The target was a RelE/ParE family toxin from a type II toxin-antitoxin system of Flavobacterium. Its binding site combined a strand (K4 to I7), the neighboring loop residue I2 and two helical stretches (S9 to V16 and R31 to L43), where hydrophobic side chains lay among basic ones.

Target sequence: MIRKVIISSKAQNSLVEIAGYIENKFSVNARIIFMKKFRDSVLIASENPKIFPLSLNDKKLHKCVVTKQTSFLYKFNPTKLEIISIFDTRQNPNKIKKDIK

Starting nanobody: EVQLVESGGGLVQPGGSLRLSCAASGRTFSTYAMGWFRQAPGKGRELVASIRAGSGETYYPDSVEGRFTISRDNAKRMVYLQMNSLRAEDTAVYYCAADDQPRYTGIFLYWGQGTQVTVSS

This is the structural model for those sequences.
Amino acid sequence: MIRKVIISSKAQNSLVEIAGYIENKFSVNARIIFMKKFRDSVLIASENPKIFPLSLNDKKLHKCVVTKQTSFLYKFNPTKLEIISIFDTRQNPNKIKKDIK
Amino acid sequence: EVQLVESGGGLVQPGGSLRLSCAASGRTFSTYAMGWFRQAPGKGRELVASIRAGSGETYYPDSVEGRFTISRDNAKRMVYLQMNSLRAEDTAVYYCAADDQPRYTGIFLYWGQGTQVTVSS
């Protein structure tokens, strides 16, 4: 059964900020490539959520590494995948501790 | 691949209403998730509405909930954003967005060129 994907408001805002950064720094095409990788990683997690390891910072959450710079934290049950936060190393590292709470 | 063209932006007074339209290209429009983002001067883009393929389930952030309504017409390949009770802080460029993957994830690959909405006395 395929899980419904739910993205928190905080995670959605972070994703848009990261995508905007990539577009501005590199190109529209670079943003599309990044967003496709992100979307495809979310689909993988929603179908097989145990494939990615538990987060070292919060063992209740799993961490999916999308690129060298971008990861997301999620939790799941049989019907849902909930994206809690998105971390990007080009942003402030302390932001991830606040989002995990 | 997917081309999006927004229209219907303009100048409106506070408390007024405006309807944005988005024409989408693509042979399988009915399977696309659609959304609207906005970008105010000096700020990042924020999602203000989305609508799922299939179910038609919608999402709105608190800042526009109750004032904005997204809808779609699959036969015409159109997405609309009805904006009511407009405020000065709604002033922004509004972008239509689409994901060509039929399964909804809240993640959008394609964005239009934008249409300006200005709420001013």
């Amino acid at each position: 059964m395929i899980r419904k994907v739910i993205i928190s408001s905080k995670a959605q805002n972070s994703l848009v900020e990261i995508a905007g950064y990539i577009e501005n720094k590199f190109s529209v095409n670079a943003r599309i490539i990044f967003m496709k990788k992100f979307r495809d990683s979310v689909l993988i997690a929603s179908e097989n959520p145990k494939i990615f390891p538990l987060s070292l910072n919060d063992k209740k959450l799993h961490k999916c590494v999308v690129t060298k710079q971008t990861s997301f934290l999620y939790k799941f049950n049989p019907t849902k995948l909930e994206i809690i936060s998105i971390f990007d190393t080009r942003q402030n590292p302390n932001k991830i501790k606040k989002d995990i709470k | 691949e997917v081309q999006l063209v927004e229209s219907g932006g303009g100048l409106v007074q506070p408390g007024g209403s405006l309807r944005l339209s988005c024409a989408a290209s693509g042979r399988t429009f009915s399977t696309y998730a659609m959304g609207w983002f906005r970008q105010a001067p000096g700020k990042g883009r924020e999602l203000v509405a989305s609508i799922r393929a299939g179910s038609g389930e919608t999402y709105y952030p608190d800042s526009v909930e109750g004032r904005f309504t997204i809808s779609r017409d699959n036969a015409k390949r159109m997405v609309y954003l009805q904006m009511n009770s407009l405020r000065a802080e709604d002033t922004a460029v509004y972008y239509c967005a689409a994901d060509d993957q039929p399964r909804y994830t809240g993640i959008f690959l394609y964005w239009g060129q934008g249409t300006q909405v200005t709420v001013s006395s």

Residues were numbered sequentially along each chain, without an antibody numbering scheme, and all mutations were in the nanobody. Every structure and every effect on binding reported here came from computation rather than experiment.

At the start, the nanobody's CDR3 lay mainly against the target's later helical stretch. Its CDR2 reached the target's K4 and S9, and framework residues covered the target's Q12, V16 and R31. This design served as the running best until a candidate surpassed it.

The first candidate, R103P+T105G+G106R in CDR3, was expected to be a weaker binder. R103 had lain against the target's I2 and L43 and formed a salt bridge with its E47. T105 had touched target R39 and L43, while the backbone of G106 had hydrogen-bonded to target Q12. The candidate could not be placed reliably. Proline and glycine change a loop's backbone preferences, so CDR3 may have lost its shape.

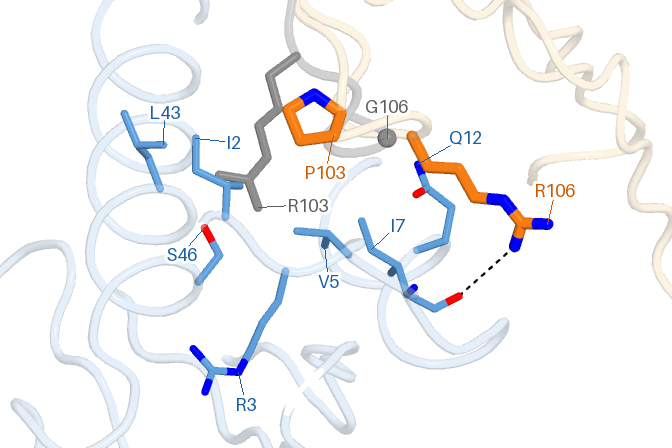
R103P and G106R near target I2, Q12 and L43, with old side chains in gray, new ones in orange and target residues in blue. Here and below, any dashes link polar atoms that lie close in one sampled model; the text follows the consensus of the predictions, so the two can differ.

With Y59H+R103Y, computed binding went down. In CDR2, Y59 had hydrogen-bonded to the target's S9, but the shorter histidine made no lasting contact. Y103 kept target I2 while giving up L43 and the E47 salt bridge. Elsewhere, the nanobody's L47, T105 and W111 lost their hold on target Q12, R39 and R31, respectively.

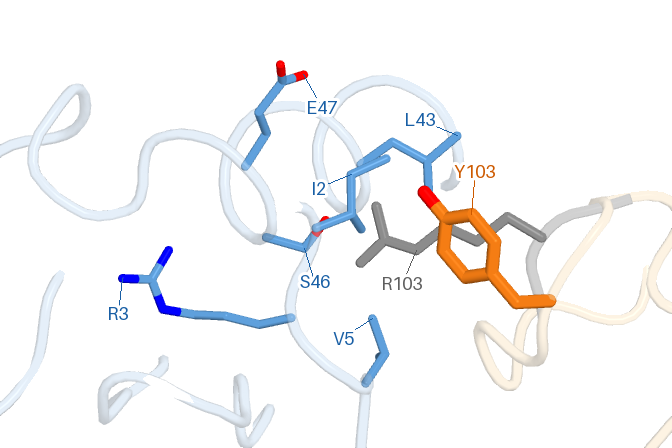
R103Y beside target I2, L43 and E47.

R103Y alone was also predicted to bind more weakly. Again the tyrosine reached only the target's I2, and framework L47 left target Q12. A neutral ring cannot form a salt bridge, and in this setting it apparently offered too little packing in return.

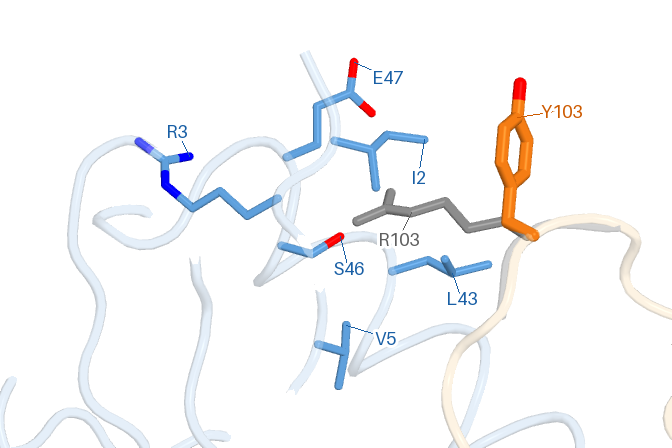
R103Y with target I2, L43, S46 and E47.

Y59A+R103G was predicted to destabilize the complex. Neither small residue kept a steady contact, so the hydrogen bond to target S9 and the interactions with I2, L43 and E47 all disappeared. The nanobody's R52 settled against target K4, but its D99 lost a salt bridge to target R39. Stripping both side chains probably left this edge of the site poorly covered.

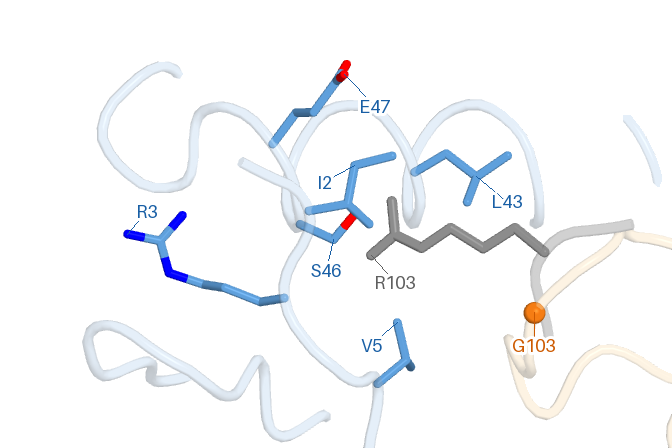
R103G next to target I2, L43 and E47.

Computed binding fell sharply for D100N+G106R+L109H, all in CDR3. D100 had paired with the target's R39 and G106 had bonded to its Q12. L109 had rested on target M35, K36 and R39, with a backbone hydrogen bond to R31. No dependable binding mode emerged. Removing an acid and adding an arginine plausibly suited this basic surface poorly, though the more polar residue at 109 could also have been responsible.

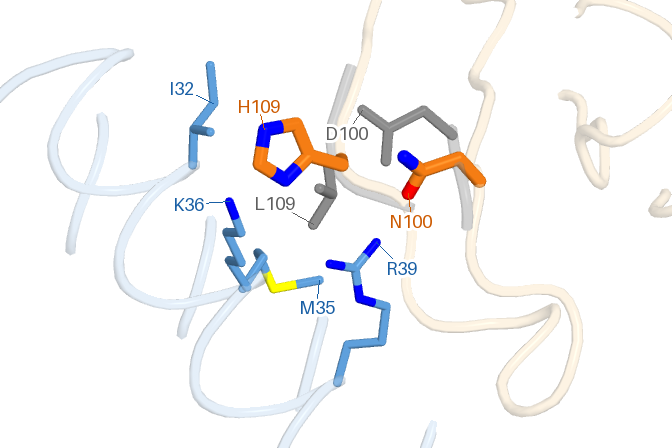
L109H and D100N, laid onto the earlier design's pose, near target M35, K36 and R39.

L109G by itself was expected to be a much weaker binder, and its position on the target became uncertain. Glycine can still make a backbone hydrogen bond, but it has nothing to lay against the target's M35 or the aliphatic stems of K36 and R39. The leucine therefore seemed to be an anchor, perhaps steadying the loop as well.

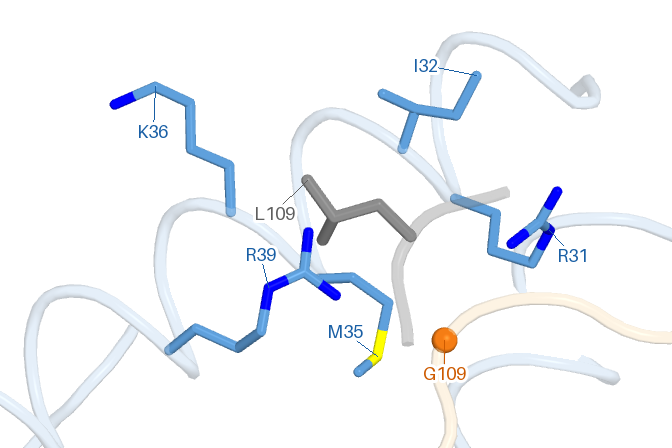
L109G facing target R31, M35, K36 and R39.

The CDR3 pair D99L+T105I was predicted to be very harmful. D99 had formed a salt bridge with the target's R39, and T105 had sat against that arginine and L43. The model found no convincing arrangement for the new complex. Leucine removed a countercharge and isoleucine added bulk nearby, and either could have upset the fit.

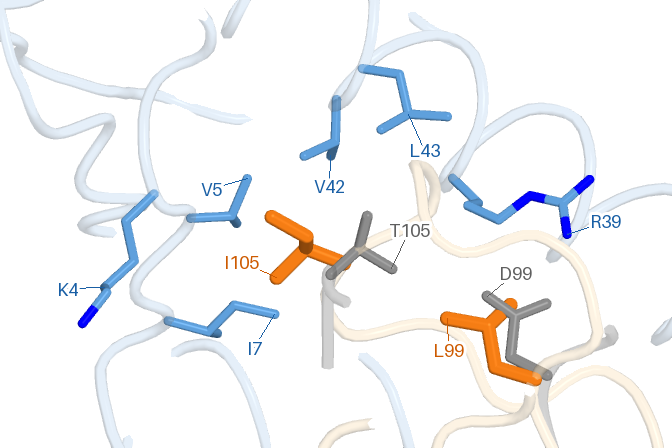
T105I and D99L, laid onto the earlier design's pose, around target R39, V42 and L43.

T28S, in CDR1, was predicted to bind more tightly and became the running best. Neither threonine nor serine made steady contact with the target, and framework L47 lost its packing on target Q12. The contacts did not explain the gain.

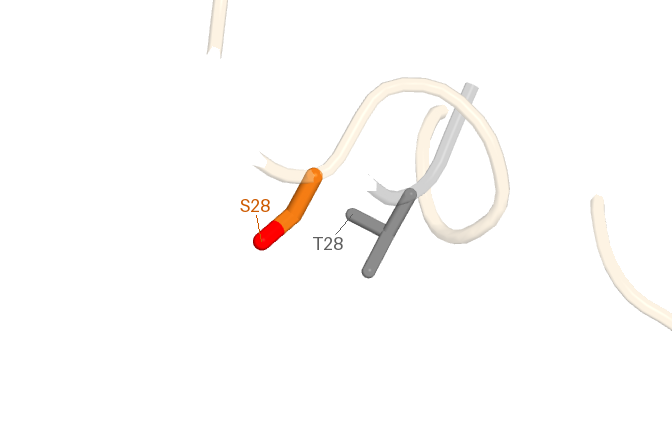
T28S, with no target residue close enough to be drawn.

On that background, Y104L+T105N in CDR3 was expected to be a weaker binder. Y104 had only grazed the target's V5, whereas leucine packed against V5, R39 and L43. Asparagine, however, dropped the contacts of T105 with target R39 and L43. Framework L47 gained contacts with target Q12 and N13, but D99 and L109 both let go of target R39, and I107 left target L15. The new packing apparently did not make up for these losses along the loop.

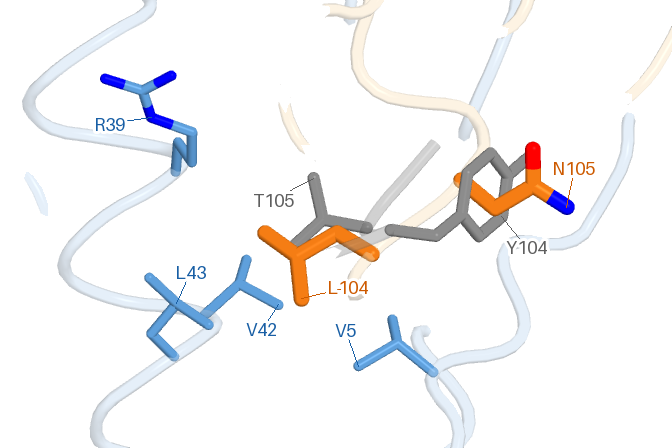
Y104L and T105N beside target V5, R39 and L43.

Q101N+R103Y+Y104S, again in CDR3, was predicted to destabilize the complex severely. N101 touched the target's R39 as glutamine had, and S104 lost a marginal contact with target V5. In the running best, R103 hydrogen-bonded to target S46 and the R3 backbone, besides pairing with E47. Tyrosine kept only the packing on target I2 and L43. I107 also lost target I7 and V42, and Y110 lost target I32, suggesting that the disturbance had spread through CDR3.

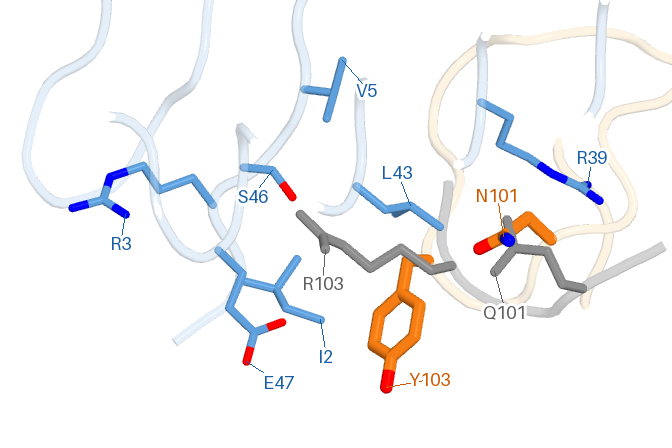
R103Y and Q101N near target I2, R39, L43 and E47.

For Y104S+G106Q, computed binding went up markedly, making this candidate the running best. S104 gave up the tyrosine's glancing contact with the target's V5, and Q106 kept the backbone hydrogen bond that glycine had made to target Q12. The gains lay elsewhere: framework L47 packed on target Q12 and made a backbone hydrogen bond to N13, while R52 in CDR2 came against target K4. A less flexible residue at 106 or less bulk at 104 may have seated the nanobody better, but neither mutation was tested alone.

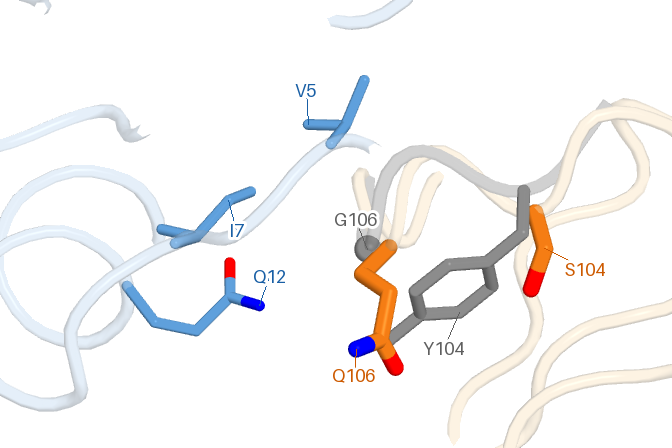
G106Q and Y104S with target V5, I7 and Q12.

Y59H+Q101G+R103Y was predicted to be helpful and was carried forward as the running best. Y59 had by then been only just within reach of the target's S9, and histidine restored a hydrogen bond. G101 gave up most of glutamine's packing on target R39 and L43. Y103 held target I2 and L43 without arginine's polar bonds, and T105 shifted from target R39 to V5. Since Y59H+R103Y had lowered computed binding in the starting design, its effect appeared to depend on Q101G, the mutations already adopted, or both.

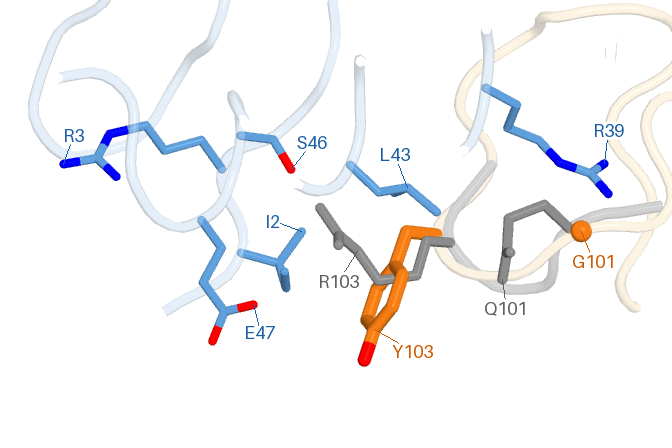
R103Y and Q101G beside target I2, R39, L43 and E47.

P102A+L109F+Y110E in CDR3 was predicted to bind far more weakly and had no well-defined placement. P102 had only brushed the target's L43, L109 had covered its M35, K36 and R39, and Y110 had lain on its I32. Phenylalanine may have fitted leucine's space badly, glutamate was a poor partner for isoleucine, and losing proline could have loosened the loop. These effects could not be separated.

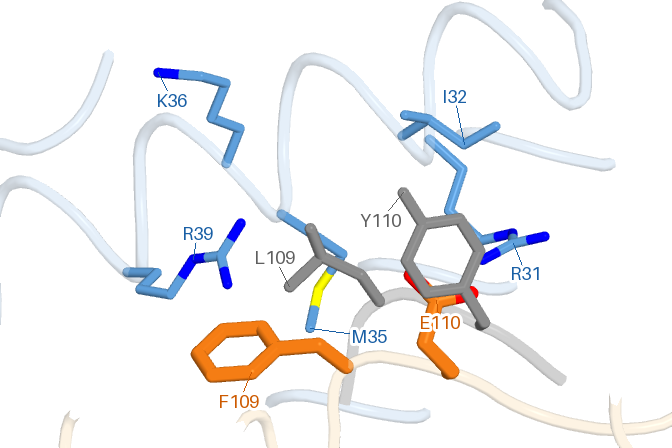
L109F and Y110E near target I32, M35, K36 and R39.

Computed binding dropped steeply with R52Y+G54F+Q106D. In CDR2, R52 had packed on the target's K4 despite their like charges and had hydrogen-bonded to the backbone of target V5, while G54 had made no stable contact. Q106 had supplied the backbone bond to target Q12. With the complex no longer reliably modelled, the cause stayed open: the two rings may have crowded the strand, or aspartate may have unsettled CDR3.

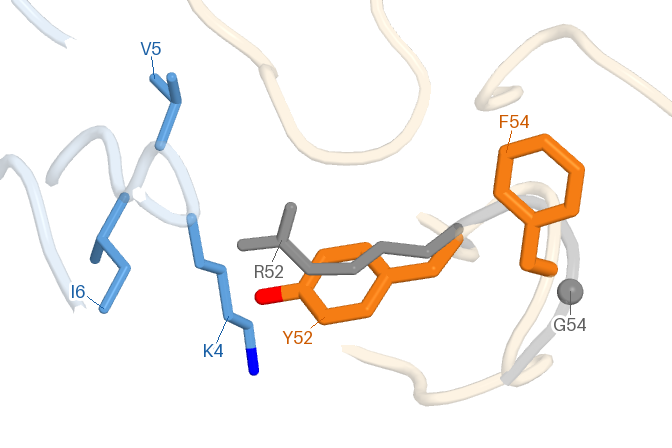
R52Y and G54F, laid onto the earlier design's pose, along target K4, V5 and I6.

I107M+F108L was expected to be a much weaker binder, with no trustworthy orientation on the target. In CDR3, I107 had nestled among the target's I7, L15, F38, R39 and V42, and F108 had lain against its Q12. Both replacements were still hydrophobic, which suggested that shape mattered at one or both positions.

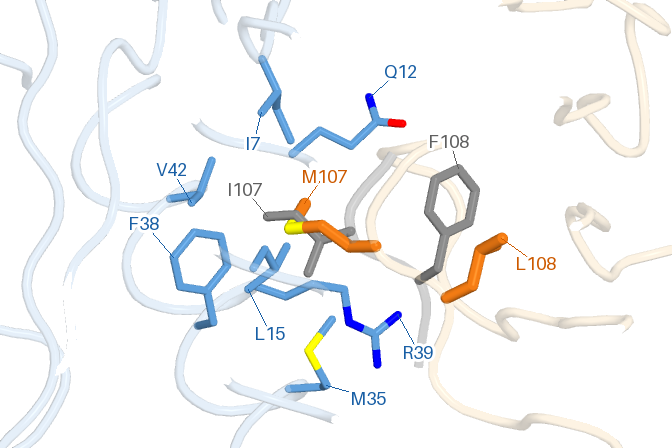
I107M and F108L among target I7, Q12, L15, F38 and V42.

F108W+L109K was predicted to destabilize the complex greatly and left the binding mode unresolved. Tryptophan enlarged the ring that had rested on the target's Q12. Lysine replaced the leucine on target M35 with a positive charge, where target R31, K36 and R39 would likely repel it. Either crowding or repulsion could have contributed.

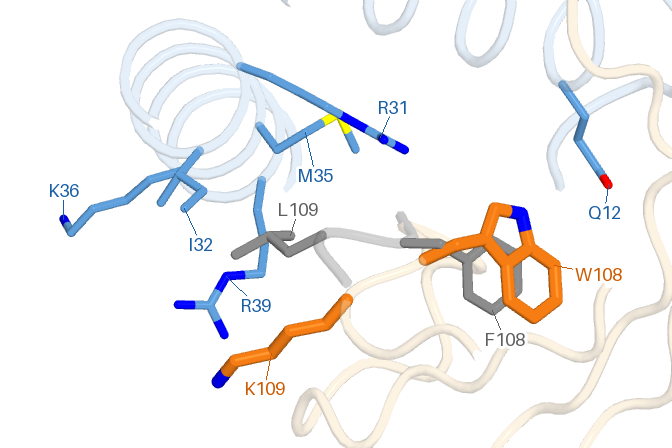
F108W and L109K near target Q12, M35, K36 and R39.

The overall best carried T28S+Y59H+Q101G+R103Y+Y104S+G106Q. It was predicted to bind much more tightly than the starting nanobody, and its interface was modelled with confidence.

Final nanobody: EVQLVESGGGLVQPGGSLRLSCAASGRSFSTYAMGWFRQAPGKGRELVASIRAGSGETHYPDSVEGRFTISRDNAKRMVYLQMNSLRAEDTAVYYCAADDGPYSTQIFLYWGQGTQVTVSS

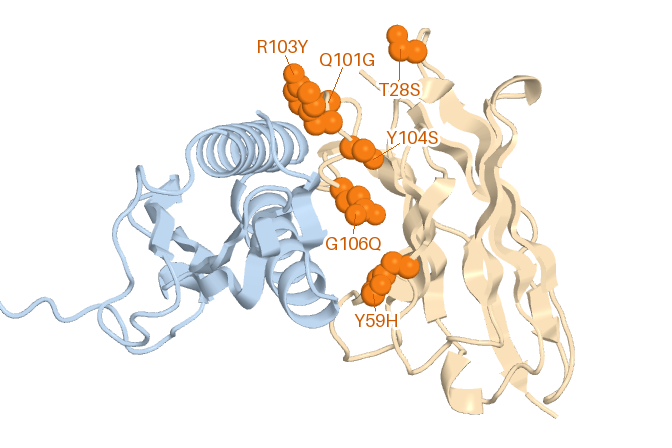
The whole final complex, with the target in pale blue, the nanobody in pale orange and side chains that differ from the start as orange spheres.

Against this target, the predictions favored a CDR3 with well-fitted hydrophobic side chains and nearby acids. I107 filled the patch around target I7, L15, F38 and V42, and L109 covered target M35 and the stems of K36 and R39. The rings of F108 and Y110 lay on target Q12 and I32, while D99 and D100 paired with target R39. Only for L109 did a single mutation show the importance of one of these residues.

Around that core, the favored design had a small serine at 104, threonine at 105 against target V5 and L43, and glutamine at 106 with its backbone bonded to target Q12. CDR2 met the target's V5 backbone with R52, its K4 with the acid E57 and its S9 with H59. Framework F37, R45 and W111 covered target V16, and L47 met target Q12 and N13. Position 103 suited a large side chain over target I2 and L43, although tyrosine fared well only in company with other mutations.

The predictions argued most directly against removing the side chain at 109. On the evidence of combined mutations, they also disfavored reshaping 107 to 110, losing the acids at 99 or 100, placing a charge at 106 or 109, and adding aromatic bulk at 52 and 54.